# Substitutions in a minibinder for a TPM domain-containing protein

The target is a TPM domain-containing protein from Erythrobacteraceae.

Target sequence: MSAEPAIKAVTPLELTGRVVDAAALIRPEKETELTARLEALENDTLAQVMIVTTPDLDGRDIAGYGQDLGNNWGIGDAERNDGVLIIVAPNERSARLEVGSGMEDLLTFARSAEIVEAMLIHFRDGDYTAGIEAGLTQIETDLRGASPDIMETKLAA

Starting binder: GKLYEVEAVLAFVKDGKTKLANIDIEVEEVDEEIIAEILKEKVKEILIKNGLSPKNKILYIPVRLKEQKGRYYIDVNWGEKIDVDDIKVKLN

Predicted structure:
Amino acid sequence: MSAEPAIKAVTPLELTGRVVDAAALIRPEKETELTARLEALENDTLAQVMIVTTPDLDGRDIAGYGQDLGNNWGIGDAERNDGVLIIVAPNERSARLEVGSGMEDLLTFARSAEIVEAMLIHFRDGDYTAGIEAGLTQIETDLRGASPDIMETKLAA
Amino acid sequence: GKLYEVEAVLAFVKDGKTKLANIDIEVEEVDEEIIAEILKEKVKEILIKNGLSPKNKILYIPVRLKEQKGRYYIDVNWGEKIDVDDIKVKLN
């Protein structure tokens, strides 16, 4: 279906909120709960964390897909670069944590891999909501547990 | 010549628990096959040292250039069992 010239046929997912559940993995009441958690996290830490589920990566690898979404949506503050995107592609069985450059000292490559693997454990059992919650809980712990000096520096900047 | 630093993380299961191992690779050329061959060797070494076969495993192995985020990825799905010798690295 998508093999034809898709020069302009595929529109990027619409940014509709902090949770974009295009793959229909999250029940509406859970989507509302996760949205509230993400809002509280931003209020507490300034970090803009979003969750995206998609039924199709459009033939791209998940890293490129996530970079395109992050750039198109403008996730995170332009000066702090503190955006974080949780991406789940159930049909490709791939997940990724896209981390803005301002968050790389906290959500390092190795820590991000650990968080993603914790989600994958649940995804392998078909429990997408549990996996997303497990990943978000670890991100919340990391962001809220950051050194007071680090958090004060980000707020003062 | 110039050396490029590649970092990877291997996630695997030992004794019913998930383990993570950091892998650092230096290469003279950023090339999918060169990186994949070195990665295969290091992954096999880690699994064998942990008493595990390098065959028929569910693995998660994110890979990137150390100074660039998200540029490289090992394209295995989270439910597929693979042999380490079949790992391929894709350039973004």
């Amino acid at each position: 279906m998508s093999a034809e010239p898709a020069i302009k046929a595929v529109t990027p997912l619409e940014l509709t909120g902090r949770v974009v559940d295009a793959a229909a993995l999250i029940r509406p009441e859970k989507e509302t709960e996760l949205t509230a958690r993400l809002e509280a996290l931003e209020n507490d830490t300034l970090a803009q964390v979003m969750i995206v589920t998609t039924p199709d990566l459009d033939g791209r690898d998940i890293a490129g897909y996530g970079q395109d979404l992050g750039n198109n949506w403008g996730i995170g503050d332009a000066e702090r670069n503190d955006g974080v995107l949780i991406i789940v592609a159930p049909n490709e069985r791939s997940a990724r944590l896209e981390v803005g450059s301002g968050m790389e000292d906290l959500l390092t490559f190795a820590r991000s891999a650990e968080i993603v693997e914790a989600m994958l454990i649940h995804f392998r059992d078909g429990d997408y909501t549990a996996g997303i919650e497990a990943g978000l809980t670890q991100i919340e712990t990391d962001l809220r547990g950051a050194s007071p000096d680090i958090m004060e520096t980000k707020l003062a900047a | 010549g110039k050396l490029y630093e590649v970092e990877a993380v291997l996630a695997f299961v030992k004794d019913g628990k998930t383990k993570l191992a950091n892998i650092d690779i230096e290469v003279e050329e950023v090339d999918e096959e060169i990186i994949a061959e070195i990665l295969k060797e290091k992954v096999k070494e880690i699994l064998i040292k942990n008493g595990l076969s390098p065959k028929n495993k569910i693995l998660y192995i994110p890979v990137r250039l150390k100074e660039q985020k998200g540029r490289y990825y090992i394209d295995v799905n989270w439910g597929e069992k693979i042999d380490v010798d079949d790992i391929k690295v894709k350039l973004n």

All structures and binding effects here are computed, and none has been tested experimentally.

## Alanine 11 to proline

What does proline do in the binder's first strand?

Result: Predicted affinity increases, and this variant becomes the current lead. Pro11 touches the target's Glu117 as alanine did, but the binder shifts, letting its Tyr60 hydrogen-bond to Glu117. The benefit may come from this repositioning.

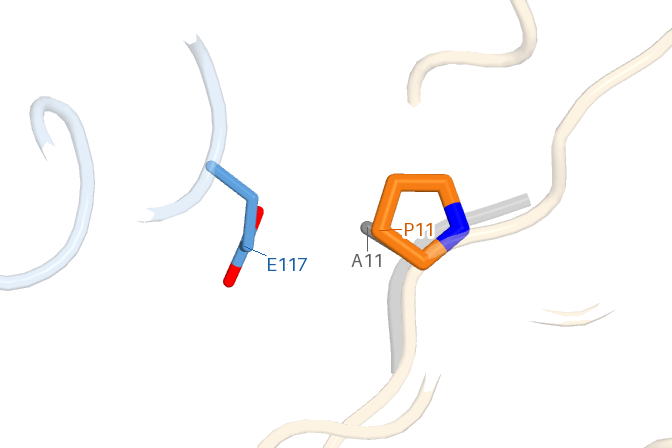
Alanine 11 to proline beside Glu117, with the old side chain gray, the new one orange and target residues blue. Throughout, dashed lines are the polar contacts of just the one model drawn; a bond that most other predictions lack is treated as absent in the text.

## Glutamate 7 to arginine, arginine 64 to glutamine

How do these charge changes play out?

Result: The variant ranks lower than the current lead. Both positions still touch the target's Phe109, but neutral Gln64 loses the salt bridge to its Glu104. That is a plausible cost, though Arg7 may contribute.

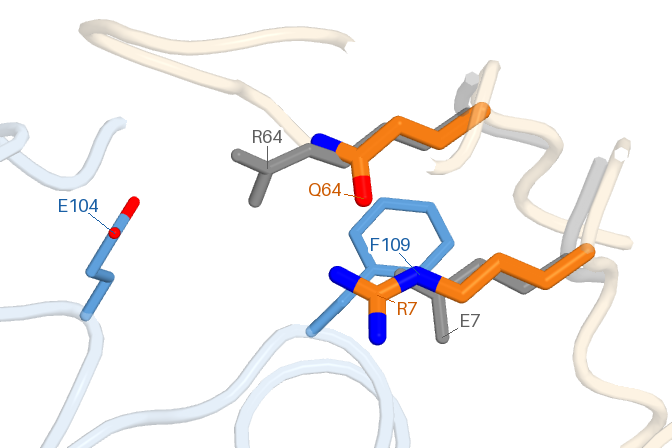
Glutamate 7 to arginine and arginine 64 to glutamine, near target Glu104 and Phe109.

## Arginine 71 to tryptophan, tyrosine 73 to alanine, tryptophan 78 to tyrosine

What follows from rearranging the aromatics along the fourth strand and the next loop?

Result: Predicted affinity decreases sharply, and the model cannot place the binder reliably. In the lead, Arg71 pairs with the target's Glu98, Tyr73 lies against its Arg96 and Glu98, and Trp78 nestles among its Leu120, Phe123 and Tyr128. No single substitution can be blamed.

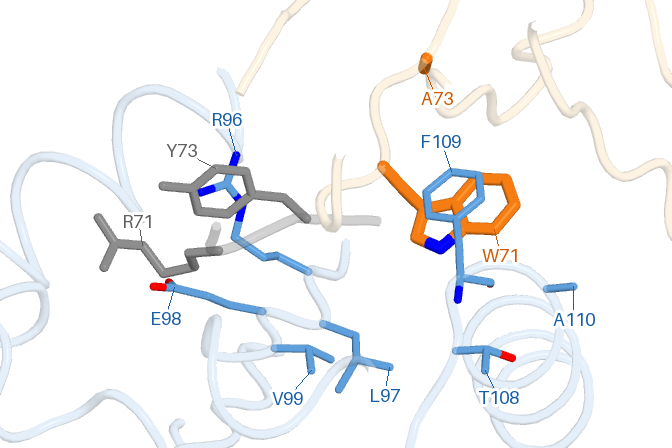
Arginine 71 to tryptophan and tyrosine 73 to alanine, overlaid on the earlier pose near target Arg96 and Glu98.

## Tryptophan 78 to tyrosine

How does this substitution fare alone?

Result: It comes out behind in the prediction. Tyr78 keeps most of the pocket and hydrogen-bonds to the target's Tyr128, but loses touch with its Arg124. The binder's neighboring Asn77 also gives up hydrogen bonds to target residues 92 to 94, so the smaller ring may seat this region less well here.

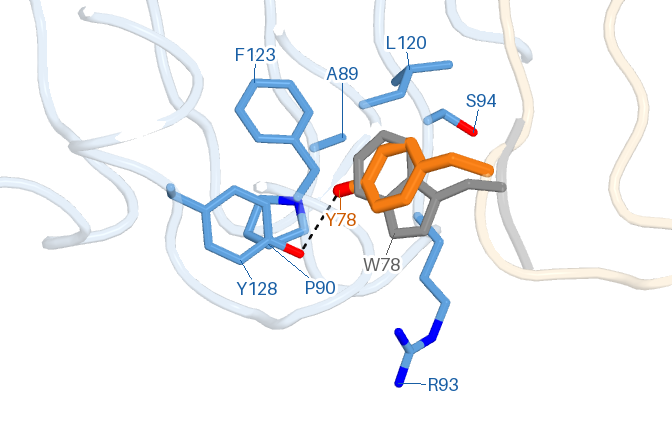
Tryptophan 78 to tyrosine among target Leu120, Phe123 and Tyr128.

## Glutamate 7 to serine, arginine 71 to glutamate

What happens when a shorter residue 7 accompanies a charge reversal at 71?

Result: The pair is expected to reduce affinity greatly. Ser7 still meets the target's Phe109, while residue 71 switches its salt bridge from the target's Glu98 to Arg96. The binder shifts, and its Tyr60 loses its hydrogen bonds to Glu117. Repulsion between Glu71 and Glu98 could be involved.

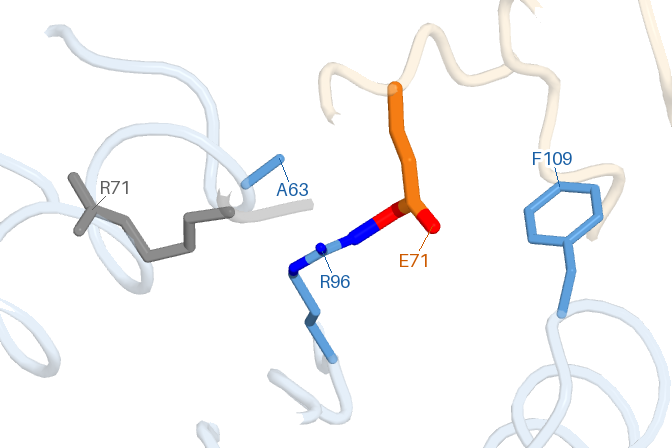
Arginine 71 to glutamate near target Arg96 and Phe109, with the old binder overlaid on the new pose.

## Leucine 20 to arginine, tyrosine 72 to tryptophan, tryptophan 78 to aspartate

What comes of adding charges and enlarging a ring?

Result: This variant ranks far lower, with no dependable binding pose. In the lead, Leu20 touches the target's Glu114, and Tyr72 fits between its Val99, Phe109 and Ser112. Tryptophan might crowd that space, and aspartate seems poorly suited to the largely hydrophobic pocket around residue 78.

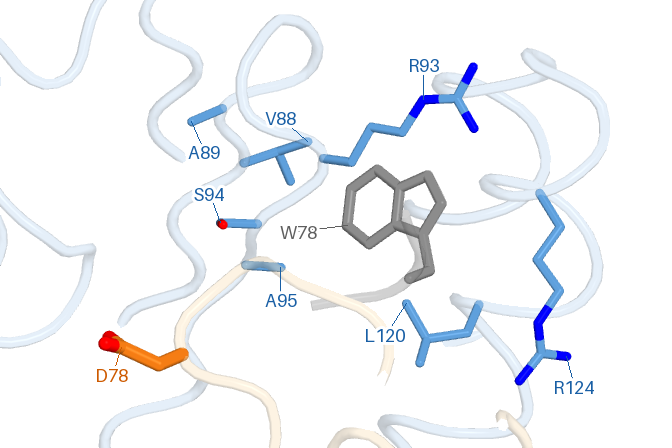
Tryptophan 78 to aspartate, overlaid on the earlier pose near target Ala95, Leu120 and Arg124.

## Arginine 64 to histidine, asparagine 77 to leucine

How does the interface respond at these polar positions?

Result: Predicted affinity decreases substantially. His64 lacks the salt bridge to the target's Glu104, and Leu77 merely rests on its Arg93, where asparagine hydrogen-bonded to residues 92 to 94. The binder also shifts, breaking its Tyr60 bonds to Glu117. These polar losses probably add up.

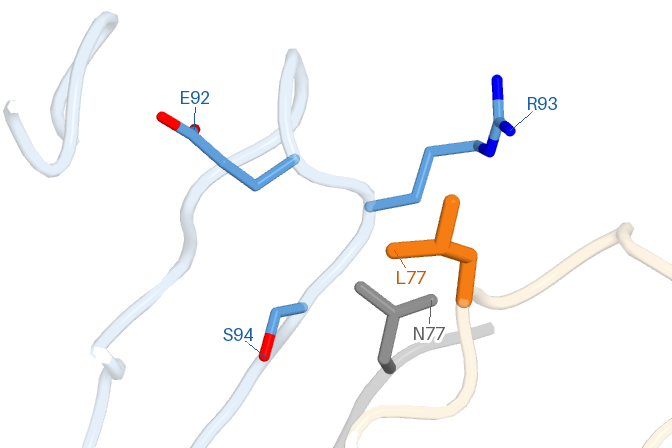
Asparagine 77 to leucine beside target Glu92, Arg93 and Ser94.

## Arginine 71 to tryptophan, tyrosine 72 to phenylalanine

What is the effect of making these neighbors more hydrophobic?

Result: The variant comes out ahead in the prediction and becomes the current lead. Trp71 gives up the salt bridge to the target's Glu98 but spreads onto its Ile75, Gly83 and Val99. Phe72 stays in place without tyrosine's side-chain hydrogen bonds, while the binder's Gly70 gains backbone bonds to the target's Ser101. Broader packing and longer backbone pairing may outweigh the losses.

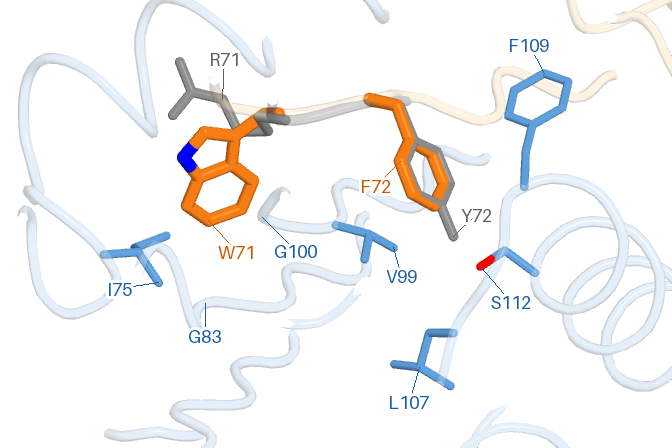
Arginine 71 to tryptophan and tyrosine 72 to phenylalanine, near target Ile75, Val99 and Phe109.

## Alanine 8 to aspartate, phenylalanine 72 to leucine, tyrosine 73 to aspartate

How do new acids and a leucine affect the first and fourth strands?

Result: They are expected to reduce affinity severely, and no reliable complex emerges. Ala8 only grazed the target's Phe109, whereas the rings at 72 and 73 covered its Val99, Phe109, Arg96 and Glu98. Removing both rings is a likely cause.

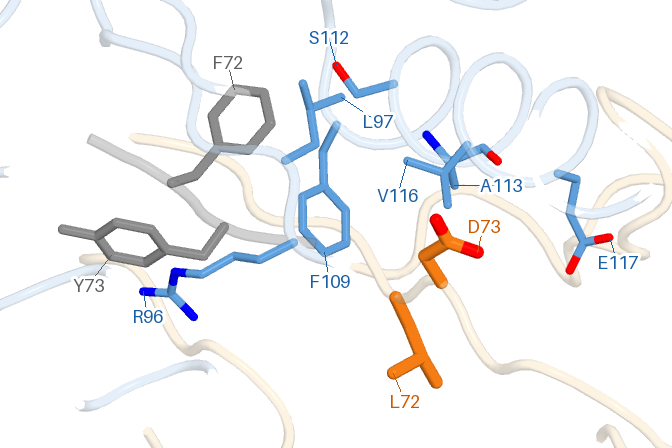
Phenylalanine 72 to leucine and tyrosine 73 to aspartate, overlaid on the earlier pose near target Arg96 and Phe109.

## Proline 11 to serine, isoleucine 74 to tyrosine

What do hydroxyl-bearing side chains do at these strand positions?

Result: The design falls far behind in the prediction. Ser11 hydrogen-bonds to the target's Glu117, but the binder's Tyr60 stops doing so. Tyr74 bonds to the backbone of the target's Phe109 and loses isoleucine's contact with its Val116. The ring may fit poorly against this helix, though losing proline could also matter.

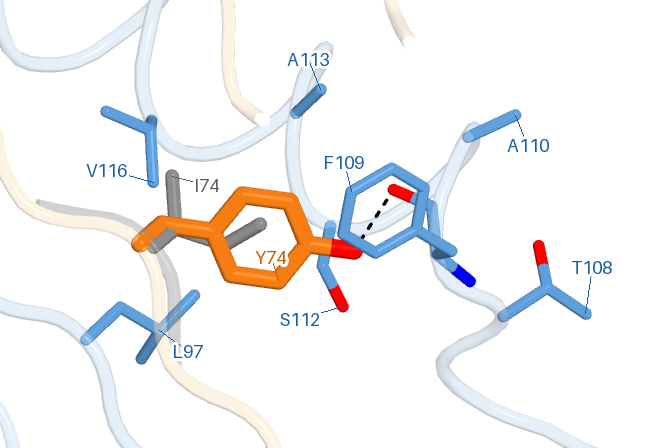
Isoleucine 74 to tyrosine near target Leu97, Phe109 and Val116.

## Arginine 64 to lysine

Does the type of positive side chain matter here?

Result: Predicted affinity is about the same, so the lead keeps arginine. Lysine preserves both the salt bridge to the target's Glu104 and the contact with its Phe109, suggesting that either long, positive residue serves.

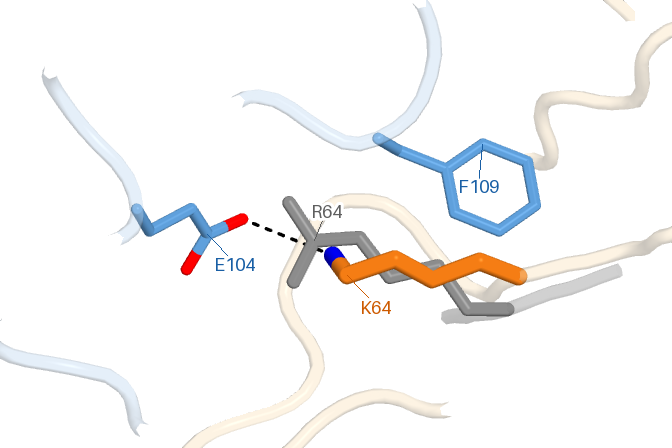
Arginine 64 to lysine beside target Glu104 and Phe109.

## Tyrosine 73 to phenylalanine, glycine 79 to proline

What follows from removing a hydroxyl and stiffening a loop?

Result: The variant ranks much lower, and its placement is uncertain. Tyr73 lay against the target's Arg96 and Glu98, while Gly79 only brushed its Arg93. Those contacts do not explain the drop, although proline might distort the binder's backbone beside Trp78.

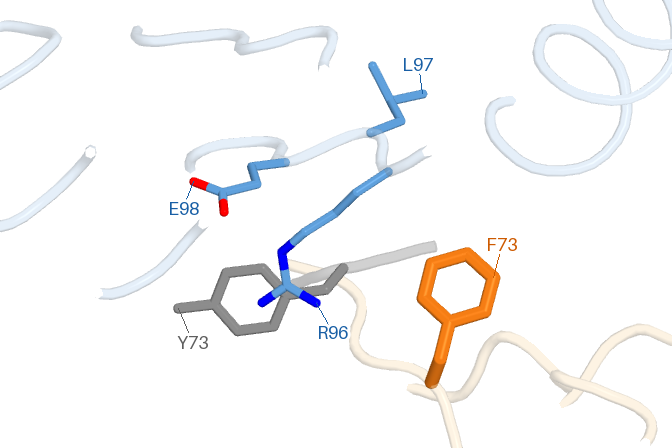
Tyrosine 73 to phenylalanine, overlaid on the earlier pose beside target Arg96, Leu97 and Glu98.

## Proline 62 to methionine, tryptophan 78 to glutamine

How do flexible side chains compare with these rings?

Result: Predicted affinity decreases steeply. Met62 reaches the target's Ala113 as well as Phe109. Gln78 hydrogen-bonds to the target's Arg124, but its packing shrinks to Leu120, leaving Ala95, Phe123 and Tyr128 behind. The emptier pocket is the likelier cost.

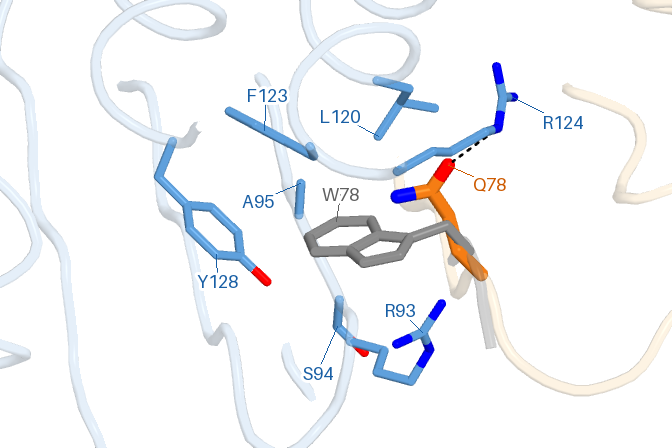
Tryptophan 78 to glutamine among target Leu120, Phe123, Arg124 and Tyr128.

## Tyrosine 60 to phenylalanine, proline 62 to alanine, tryptophan 78 to tyrosine

What happens when all three side chains are trimmed together?

Result: The combination is expected to enhance affinity and becomes the current lead. Phe60 trades a hydrogen bond to the target's Glu117 for wider packing along its Ala113, Val116 and Glu117, and the binder's Thr18 now bonds to that glutamate. Ala62 still touches the target's Phe109.

Tyr78 hydrogen-bonds to the target's Tyr128 and this time retains Arg124. Since tyrosine alone ranked lower earlier, its value seems to depend on the surrounding residues.

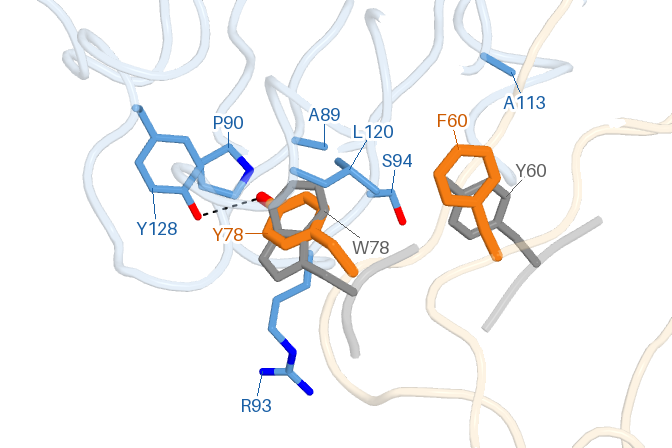
Tyrosine 60 to phenylalanine and tryptophan 78 to tyrosine, near target Ala113, Leu120 and Tyr128.

## Alanine 62 to leucine, tyrosine 73 to lysine

What do more bulk at 62 and a charge at 73 bring?

Result: This variant comes out well behind in the prediction. Leu62 reaches the target's Ala113 while the binder's Phe60 loses it, and Gly70 no longer bonds to the target's Ser101. Lys73 keeps tyrosine's partners, Arg96 and Glu98. Crowding at 62 or the missing ring could be responsible.

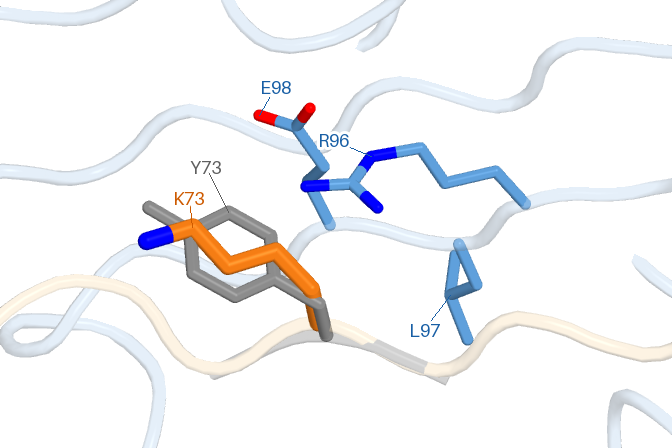
Tyrosine 73 to lysine beside target Arg96, Leu97 and Glu98.

## Lysine 81 to serine

Does shortening this loop residue matter?

Result: The ranking is essentially unchanged, and lysine stays. Both side chains only skim the target's Arg124, so the position probably contributes little.

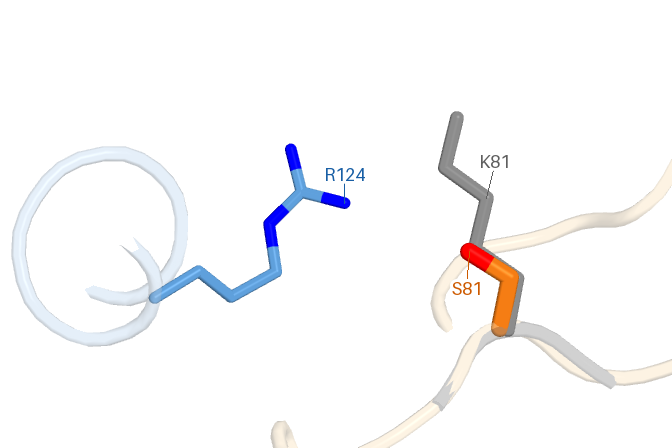
Lysine 81 to serine near target Arg124.

## Phenylalanine 72 to tyrosine

What does restoring the hydroxyl do?

Result: Predicted affinity holds roughly steady, and phenylalanine is kept. Tyr72 regains hydrogen bonds to the target's Ser112 and the backbone of its Leu107 and Thr108, perhaps just repaying the cost of burying a polar group. This suggests that Trp71 drove the earlier paired gain.

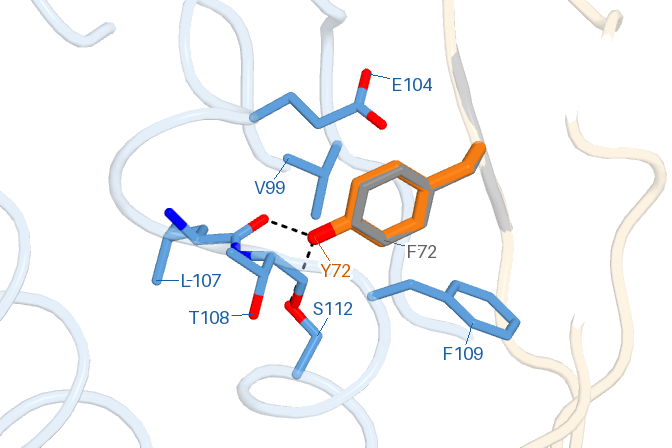
Phenylalanine 72 to tyrosine near target Leu107, Thr108 and Ser112.

## The final design

The best design carries Pro11, Phe60, Ala62, Trp71, Phe72 and Tyr78. It ranks far higher than the start, with a confidently predicted interface.

Final binder: GKLYEVEAVLPFVKDGKTKLANIDIEVEEVDEEIIAEILKEKVKEILIKNGLSPKNKILFIAVRLKEQKGWFYIDVNYGEKIDVDDIKVKLN

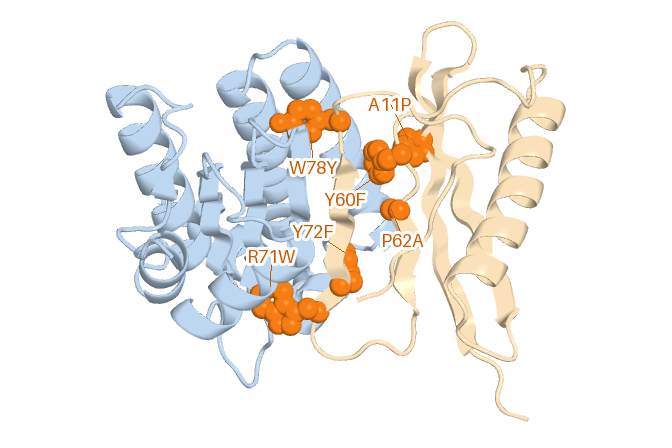
The final complex, with the target pale blue, the binder pale orange and the changed side chains as orange spheres.

## What this target wants from a binder

The predictions favor a binder whose residues 70 to 78 pair, backbone to backbone, with the target's stretch from Arg93 to Ser101. Along it, they favor tryptophan at 71, phenylalanine or tyrosine at 72, and an aromatic at 78 in the pocket of the target's Leu120, Phe123 and Tyr128. Tyr73, Ile74 and Asn77 look worth keeping, though each was only changed alongside other residues.

Against the target's helix from Phe109 to Leu120, the favored binder has Pro11, Phe60 and a small residue at 62, with arginine or lysine at 64 pairing with the target's Glu104. The predictions caution against aspartate or glutamine at 78, glutamate at 71, proline at 79 and extra bulk at 62 or 74, although all of these were tried only in combinations.